# Designing a minibinder against a pufferfish C-type lectin domain

Burying an aromatic ring favors association, but burying a backbone amide or a charge costs hydrogen bonds to water that a partner must replace. This site, on a C-type lectin domain-containing protein from pufferfish (Tetraodontidae), posed both problems: it mixed aromatic side chains with an accessible strand and charged loop residues.

Target sequence: ASLQQEKDQLQASYDSLKFSCPFEGWVYFGGNFYQVSSTKKSWGESRRDCQQKGADLLIINSREEQVFANQFKKYMWIGLTDVATDGVWKWVDGTKVSTSFPSYWSSGEPNGKKSENCADIKNHGTELSWNDESCSISLFWICEKLVQSCKKQ

Starting binder, 80 residues: MELFPFSPEAIEEMKKEMERLVKKDPKYRNAEAIVFLMNLKKGKLKIFPFDPEKDEEKLLELLEKNPDRVIMKVFRKEEQ

Modelled complex:
Amino acid sequence: ASLQQEKDQLQASYDSLKFSCPFEGWVYFGGNFYQVSSTKKSWGESRRDCQQKGADLLIINSREEQVFANQFKKYMWIGLTDVATDGVWKWVDGTKVSTSFPSYWSSGEPNGKKSENCADIKNHGTELSWNDESCSISLFWICEKLVQSCKKQ
Amino acid sequence: MELFPFSPEAIEEMKKEMERLVKKDPKYRNAEAIVFLMNLKKGKLKIFPFDPEKDEEKLLELLEKNPDRVIMKVFRKEEQ
Repeated sequence: ASLQQEKDQLQASYDSLKFSCPFEGWVYFGGNFYQVSSTKKSWGESRRDCQQKGADLLIINSREEQVFANQFKKYMWIGLTDVATDGVWKWVDGTKVSTSFPSYWSSGEPNGKKSENCADIKNHGTELSWNDESCSISLFWICEKLVQSCKKQ
Repeated sequence: MELFPFSPEAIEEMKKEMERLVKKDPKYRNAEAIVFLMNLKKGKLKIFPFDPEKDEEKLLELLEKNPDRVIMKVFRKEEQ
């Protein structure tokens, strides 16, 4: 590719980072914007949809965020998977779920099935509402976008 | 916390209130968008007009000062 083509690509990337925050169609809470889908898709397709909007699947960083997410009362994919290493659950930003950070797995979950490598919110009547599920099943999903990622420079 | 502005019923009520405000009050009629902002701890709702080109930075600053106590939904006016 020519140097001019490379410069054009860099400028386009830079311009896309200057997008305004997604006020319409999203809900603000706790420093982030959130959108729950109106349709169902696999985990991978759901993640791709979030990424096309400049977001990613929900990463739960606090009890307040967990309680908030449950309020949507839908079976929703979140940004948690152990596809890379079975039994080692990581958020979509690469951080591990650890014993020093509270996890919200439902009783008996994750249940250890090798084919259930993605996490969803399922038992939303309680705080401990995460479930492991086959990544290929179609569910609703929730995207998260940081306010800092959409503020104008 | 009792009100959750994501239910179809709540969204419908917000749209009805927006229509009423636009009909009654020129500042809403002339506004690009209308903000519904709720304090989750106290259950109070504030409604105000919003111009994304002029007001975005101030609104984001307000939200950042109170990130855990408010939930917000914005409606753009599309019809008359």

All structures and effects described here came from computer modelling, with each effect based on the predicted interface and none on measurement.

In the starting model, the binder's third strand ran along target V27 and Y28, and its third helix lay against target F23. Binder F4 and F6 reached toward a target helix bearing F68, Q71 and F72. Each variant was made from the running best and compared with it. Substitution positions always refer to the binder.

## The third strand and its surroundings

The first variant combined F to Q at position 4, P to I at position 67 and M to Y at position 72, and it was predicted to bind more weakly. Binder F4 had rested on target F68 and Q71, while P67 and M72 had made backbone hydrogen bonds to target G30 and Y28, respectively. M72 had also packed against target F23 and Y28. The variant had no reliable modelled placement, so the damage could not be traced to one position. The starting design remained the running best.

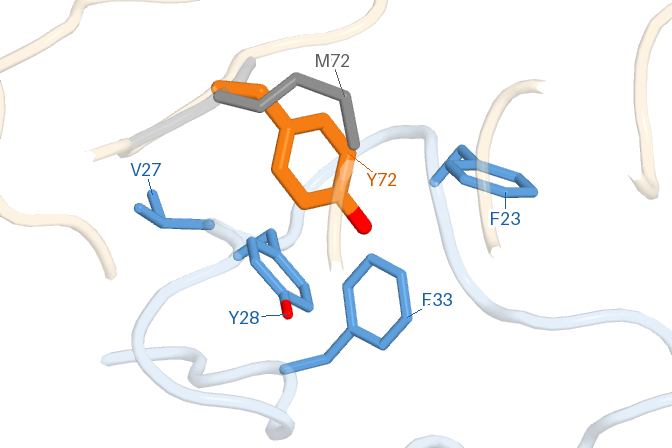
M to Y at position 72, overlaid on the earlier pose, with the old side chain in gray, the new one in orange and target F23, V27, Y28 and F33 in blue. These views use one predicted model apiece and draw its polar contacts as dashes; the text counts only contacts that most of the models share.

With P to E at position 52, E to A at position 56 and V to I at position 70, predicted affinity decreased. Binder P52 had no consistent contact, and V70 only grazed target Y28 and F29. E56, however, had packed on target F23 and hydrogen-bonded to the backbone of C21. Alanine cannot make that side-chain bond, one possible reason the complex became uncertain. These substitutions were dropped.

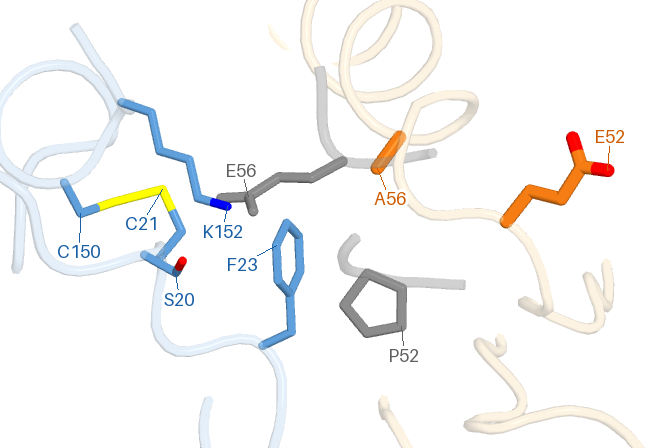
E to A at position 56 and P to E at position 52, overlaid on the earlier pose near target S20, C21, F23, C150 and K152.

Changing D to L at position 68 and K to R at position 73 was predicted to strengthen binding. The loop aspartate had made no steady contact, whereas leucine packed against target F29. On the strand, lysine had brushed target W26, and arginine now lay against V27. Added nonpolar contact plausibly explained the gain, although neither substitution was tested alone. Binder E56 lost its hydrogen bond to target C21, so that bond appeared dispensable here. This variant became the running best.

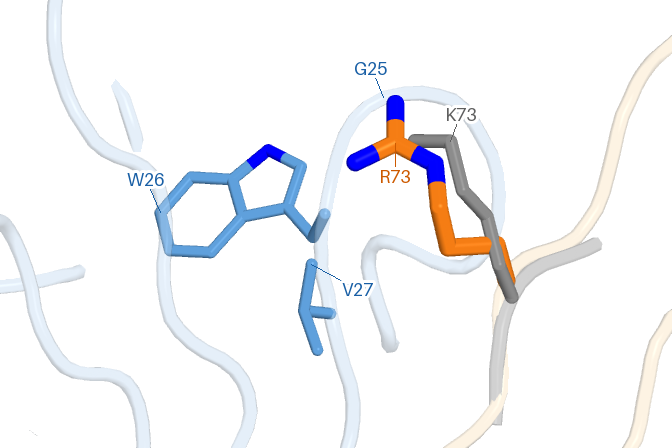
K to R at position 73, beside target G25, W26 and V27.

Next came E to F at position 56 with M to W at position 72, a pair predicted to diminish binding sharply. Both original side chains had packed on target F23, and M72 also on Y28. No dependable pose emerged. Two rigid rings may have crowded a space that flexible chains had filled comfortably, and the pair was not kept.

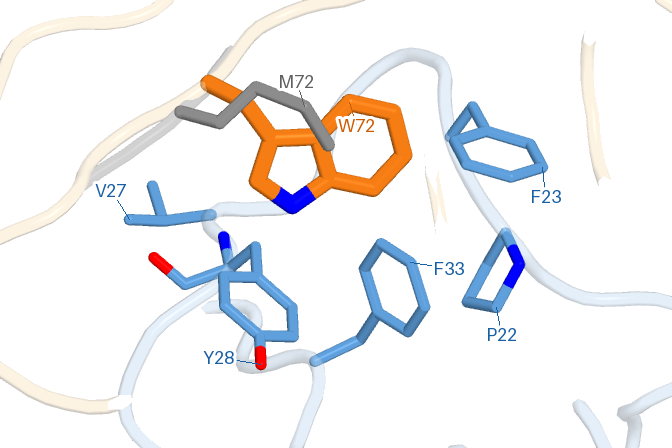
M to W at position 72, overlaid on the earlier pose among target P22, F23, V27, Y28 and F33.

## The loops and the supporting scaffold

A variant carrying F to Y at position 4, I to V at position 34 and D to N at position 51 was predicted to bind more tightly. Binder F4 had by then only skimmed target Q71, and the tyrosine made no consistent contact. Neither did positions 34 and 51, before or after. The contacts therefore did not explain the gain. All three substitutions entered the running best.

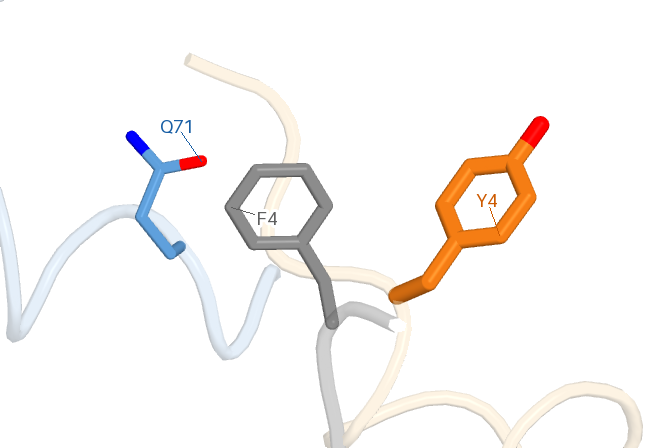
F to Y at position 4, near target Q71.

Combining E to K at position 32, P to V at position 67 and E to D at position 78 made the design much less likely to bind, by the model, and the pose became uncertain. Only P67 had been in steady contact, packing on target G30 and hydrogen-bonding to its backbone. Proline restricts its own backbone angles, so replacing it may have loosened the loop that presented this bond. The running best was unchanged.

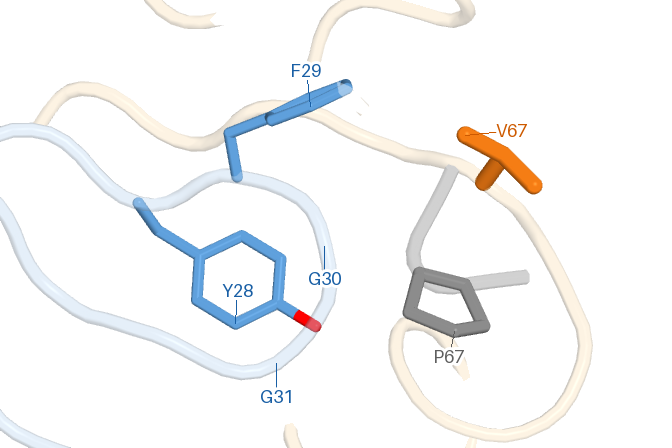
P to V at position 67, overlaid on the earlier pose beside target Y28, F29, G30 and G31.

Predicted affinity increased with N to E at position 30, V to A at position 35 and N to D at position 39. None of these residues, in the second helix and first strand, steadily touched the target in either form. Elsewhere, binder L60 gained packing on target V147, while L59 lost its packing on F23. The substitutions may have shifted how the third helix sat, but any such effect was indirect. This variant became the running best.

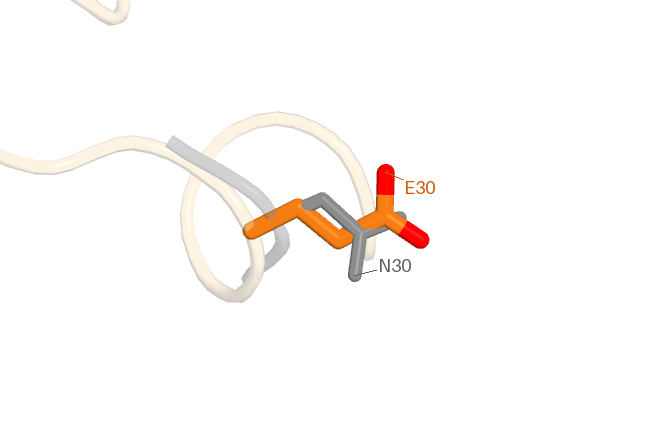
N to E at position 30, with no target residue close enough to be drawn.

## The third helix and the surface around target F23 and Y28

L to E at position 60, together with L to V at position 63, was predicted to weaken binding greatly. Binder L60 had nestled among target F23, F33, V147 and K151, and L63 had lain against Y28. The model could not place the variant with confidence. Glutamate probably suited this largely nonpolar pocket poorly despite the nearby lysine, and valine is both shorter than leucine and less favorable in a helix. Both leucines were retained.

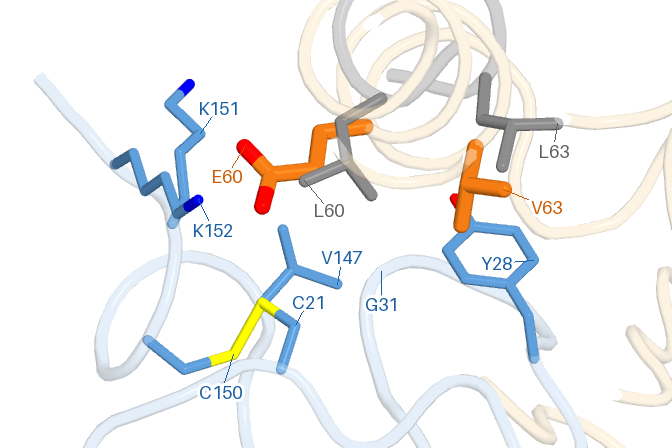
L to E at position 60 and L to V at position 63, overlaid on the earlier pose with target C21, Y28, G31, V147, C150, K151 and K152.

The next variant had E to Q at position 56, L to A at position 60 and P to L at position 67, and its predicted affinity fell steeply. These positions had touched target F23, the pocket beside it and G30, respectively, and no reliable pose remained. Alanine would leave much of the pocket empty, so, like glutamate, it may have failed to supply leucine's nonpolar bulk. Loss of the proline was an equally plausible cause. The variant was set aside.

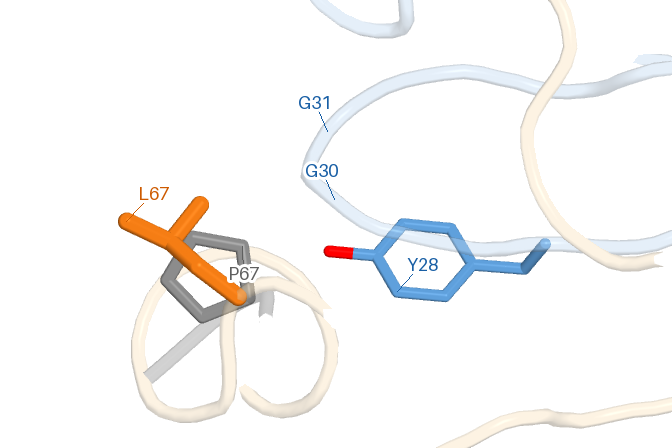
P to L at position 67, overlaid on the earlier pose near target Y28, G30 and G31.

L to F at position 59 and E to I at position 64 gave a design predicted to bind far more weakly, with no settled pose. Binder L59 had only grazed target F23. Binder E64, which formed a salt bridge with target K151 in the starting design, had by now just light contact with target Y28, V147 and Q148. Such sparse contacts did not explain so large a loss, and neither substitution was kept.

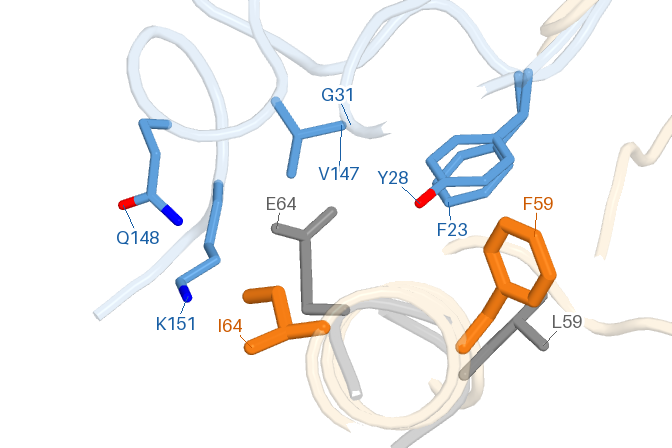
E to I at position 64 and L to F at position 59, overlaid on the earlier pose with target F23, Y28, G31, V147, Q148 and K151.

Pairing E to D at position 56 with E to N at position 64 was predicted to diminish binding severely. The packing of binder E56 on target F23 and the light contacts of binder E64 gave way to an uncertain complex. Both replacements are shorter than glutamate and form helices less readily, so reduced reach or a less stable helix could have been responsible. The glutamates stayed.

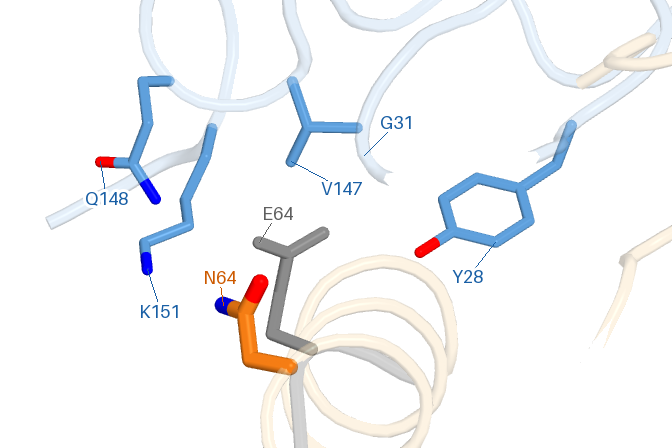
E to N at position 64, overlaid on the earlier pose near target Y28, G31, V147, Q148 and K151.

With L to Q at position 40, E to Q at position 64 and R to L at position 76, the design was far less likely to bind, by the model. Binder L40 had packed on target F29, and R76 had formed a salt bridge with target E24. The variant, which had no trustworthy pose, put a polar group at a nonpolar contact and removed the charge from an ion pair. Either could have been costly, as could the change at position 64. It was discarded.

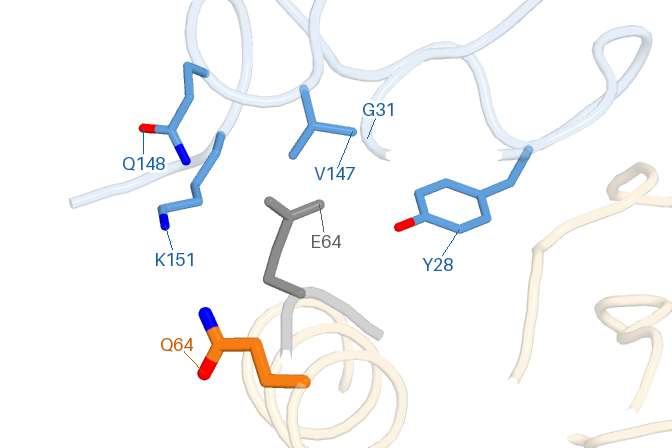
E to Q at position 64, overlaid on the earlier pose beside target Y28, G31, V147, Q148 and K151.

## The pocket at target F68 and F72, and the contacts near Y28

F to I at position 6, P to A at position 67 and V to Q at position 70 were together predicted to weaken binding substantially. Binder F6 had sat among target V27, F68, Q71 and F72, while P67 met G30 and V70 packed on Y28. The model found no convincing arrangement. Isoleucine lacks the flat face that probably suited the aromatic pocket, but the other two contacts were altered as well. The running best stood.

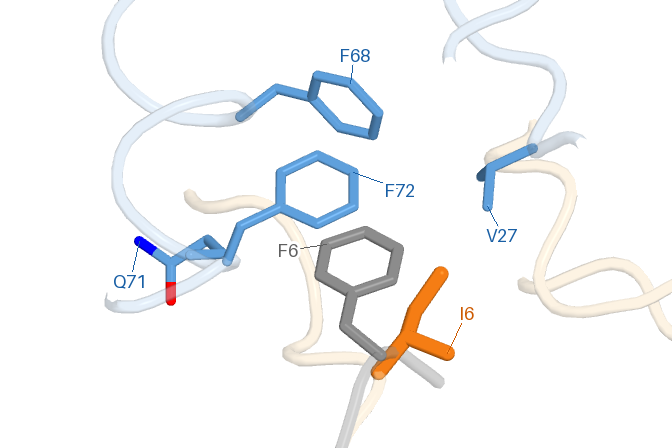
F to I at position 6, overlaid on the earlier pose among target V27, F68, Q71 and F72.

Predicted affinity dropped sharply for F to Y at position 6, E to T at position 56 and P to V at position 67. The former contacts with the aromatic pocket, target F23 and target G30 could not be followed, because the pose was unreliable. Tyrosine preserved the ring but added a hydroxyl that would need a partner if buried. With the proline and glutamate also replaced, its role remained unclear, and the variant was dropped.

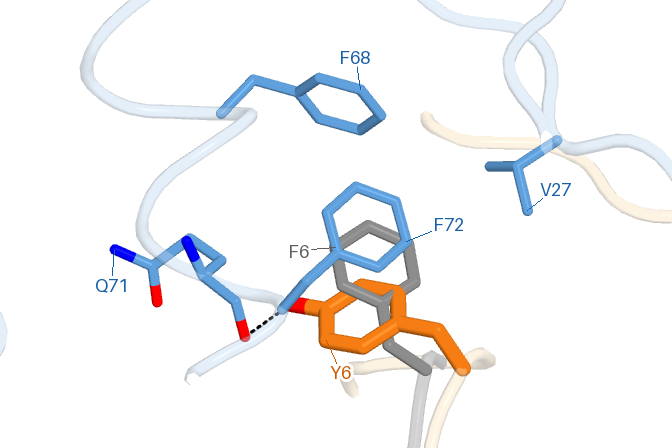
F to Y at position 6, with target V27, F68, Q71 and F72.

Another variant joined F to Y at position 6 with E to Q at position 64 and V to M at position 70, and it was predicted to bind much more weakly. Here the contacts could be compared. Tyrosine touched the same target residues as phenylalanine had, and glutamine still brushed target Y28 and V147, though no longer Q148. Methionine only grazed target Y28 and F29, where valine had packed on Y28. Looser packing or the added hydroxyl may have contributed, and keeping the same neighbors evidently did not guarantee the same predicted affinity. Nothing was carried forward.

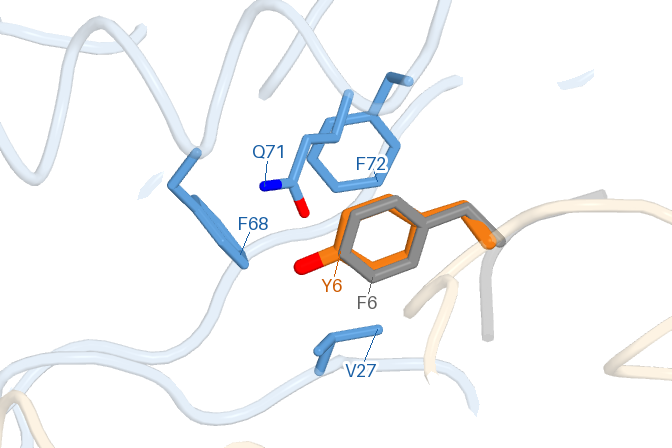
F to Y at position 6, surrounded by target V27, F68, Q71 and F72.

Substituting L to F at position 63 and E to Y at position 64 was predicted to diminish binding greatly. Both original residues had faced target Y28, the leucine closely and the glutamate lightly. No confident placement followed, perhaps because adjacent rings were too bulky there. Since the smaller valine at position 63 had also appeared in a poorer variant, shape may have mattered more than size alone. The pair was rejected.

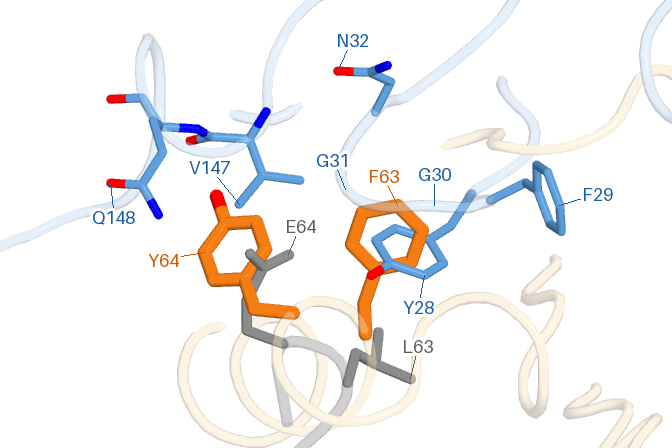
E to Y at position 64 and L to F at position 63, overlaid on the earlier pose with target Y28, F29, G30, G31, N32, V147 and Q148.

F to L at position 6, E to V at position 56 and L to W at position 63 produced a large decrease in predicted affinity. The original residues had packed on the aromatic pocket, target F23 and target Y28, respectively, and the variant lacked a dependable pose. All three replacements were hydrophobic, suggesting that nonpolar character without a matching shape was insufficient. The running best did not change.

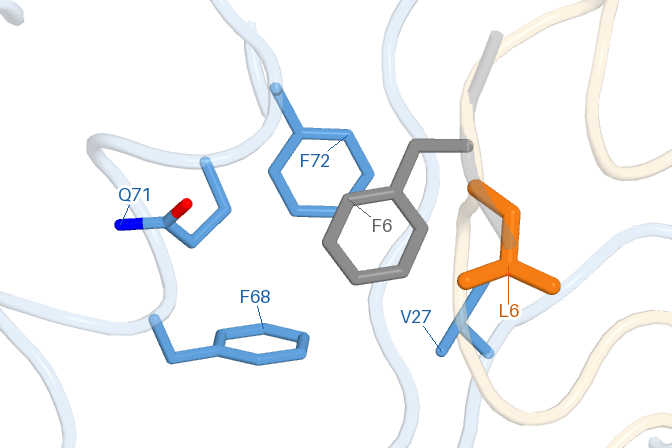
F to L at position 6, overlaid on the earlier pose among target V27, F68, Q71 and F72.

## What this target wants from a binder

The best design overall was the variant that introduced E30, A35 and D39, having inherited L68, R73, Y4, V34 and N51. It was predicted to bind far more tightly than the starting design, with a confidently modelled interface.

Final sequence: MELYPFSPEAIEEMKKEMERLVKKDPKYREAEAVAFLMDLKKGKLKIFPFNPEKDEEKLLELLEKNPLRVIMRVFRKEEQ

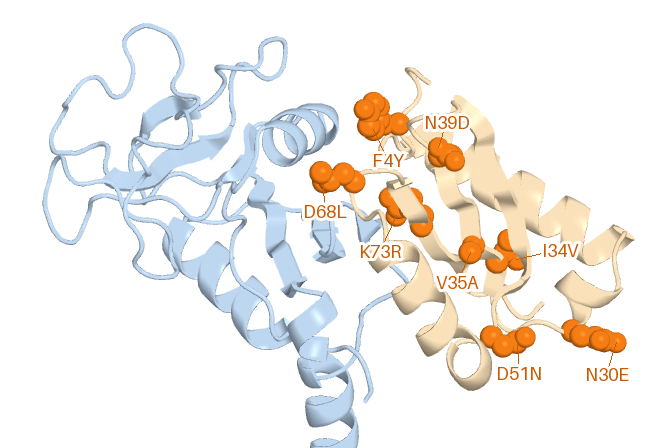
The final complex, with the target in pale blue, the binder in pale orange and side chains that differ from the start as orange spheres.

The predictions favored a binder anchored by backbone hydrogen bonds, from M72 to target Y28 and from P67 to target G30, with nonpolar side chains fitted around them. Binder F50, E56, L60, M72 and V74 surrounded target F23, and L60 also reached F33, V147 and K151. Binder L63 and V70 covered target Y28, while L40, L68 and I71 covered F29. Binder F6 occupied the aromatic pocket, with Y4 now against target Q71 nearby. Arginines at positions 73 and 76 supplied packing on target V27 and a salt bridge to target E24, respectively.

Because substitutions always came in groups, no single preference was isolated. Taken together, the predictions favored keeping phenylalanine at position 6, leucine at 60 and 63, proline at 67, valine at 70, methionine at 72 and glutamate at 56 and 64. They argued against larger rings along the third helix and strand, polar replacements for nonpolar contacts and removal of the salt bridge. The predicted gains came from variants that left this core intact and changed its rim or the scaffold behind it.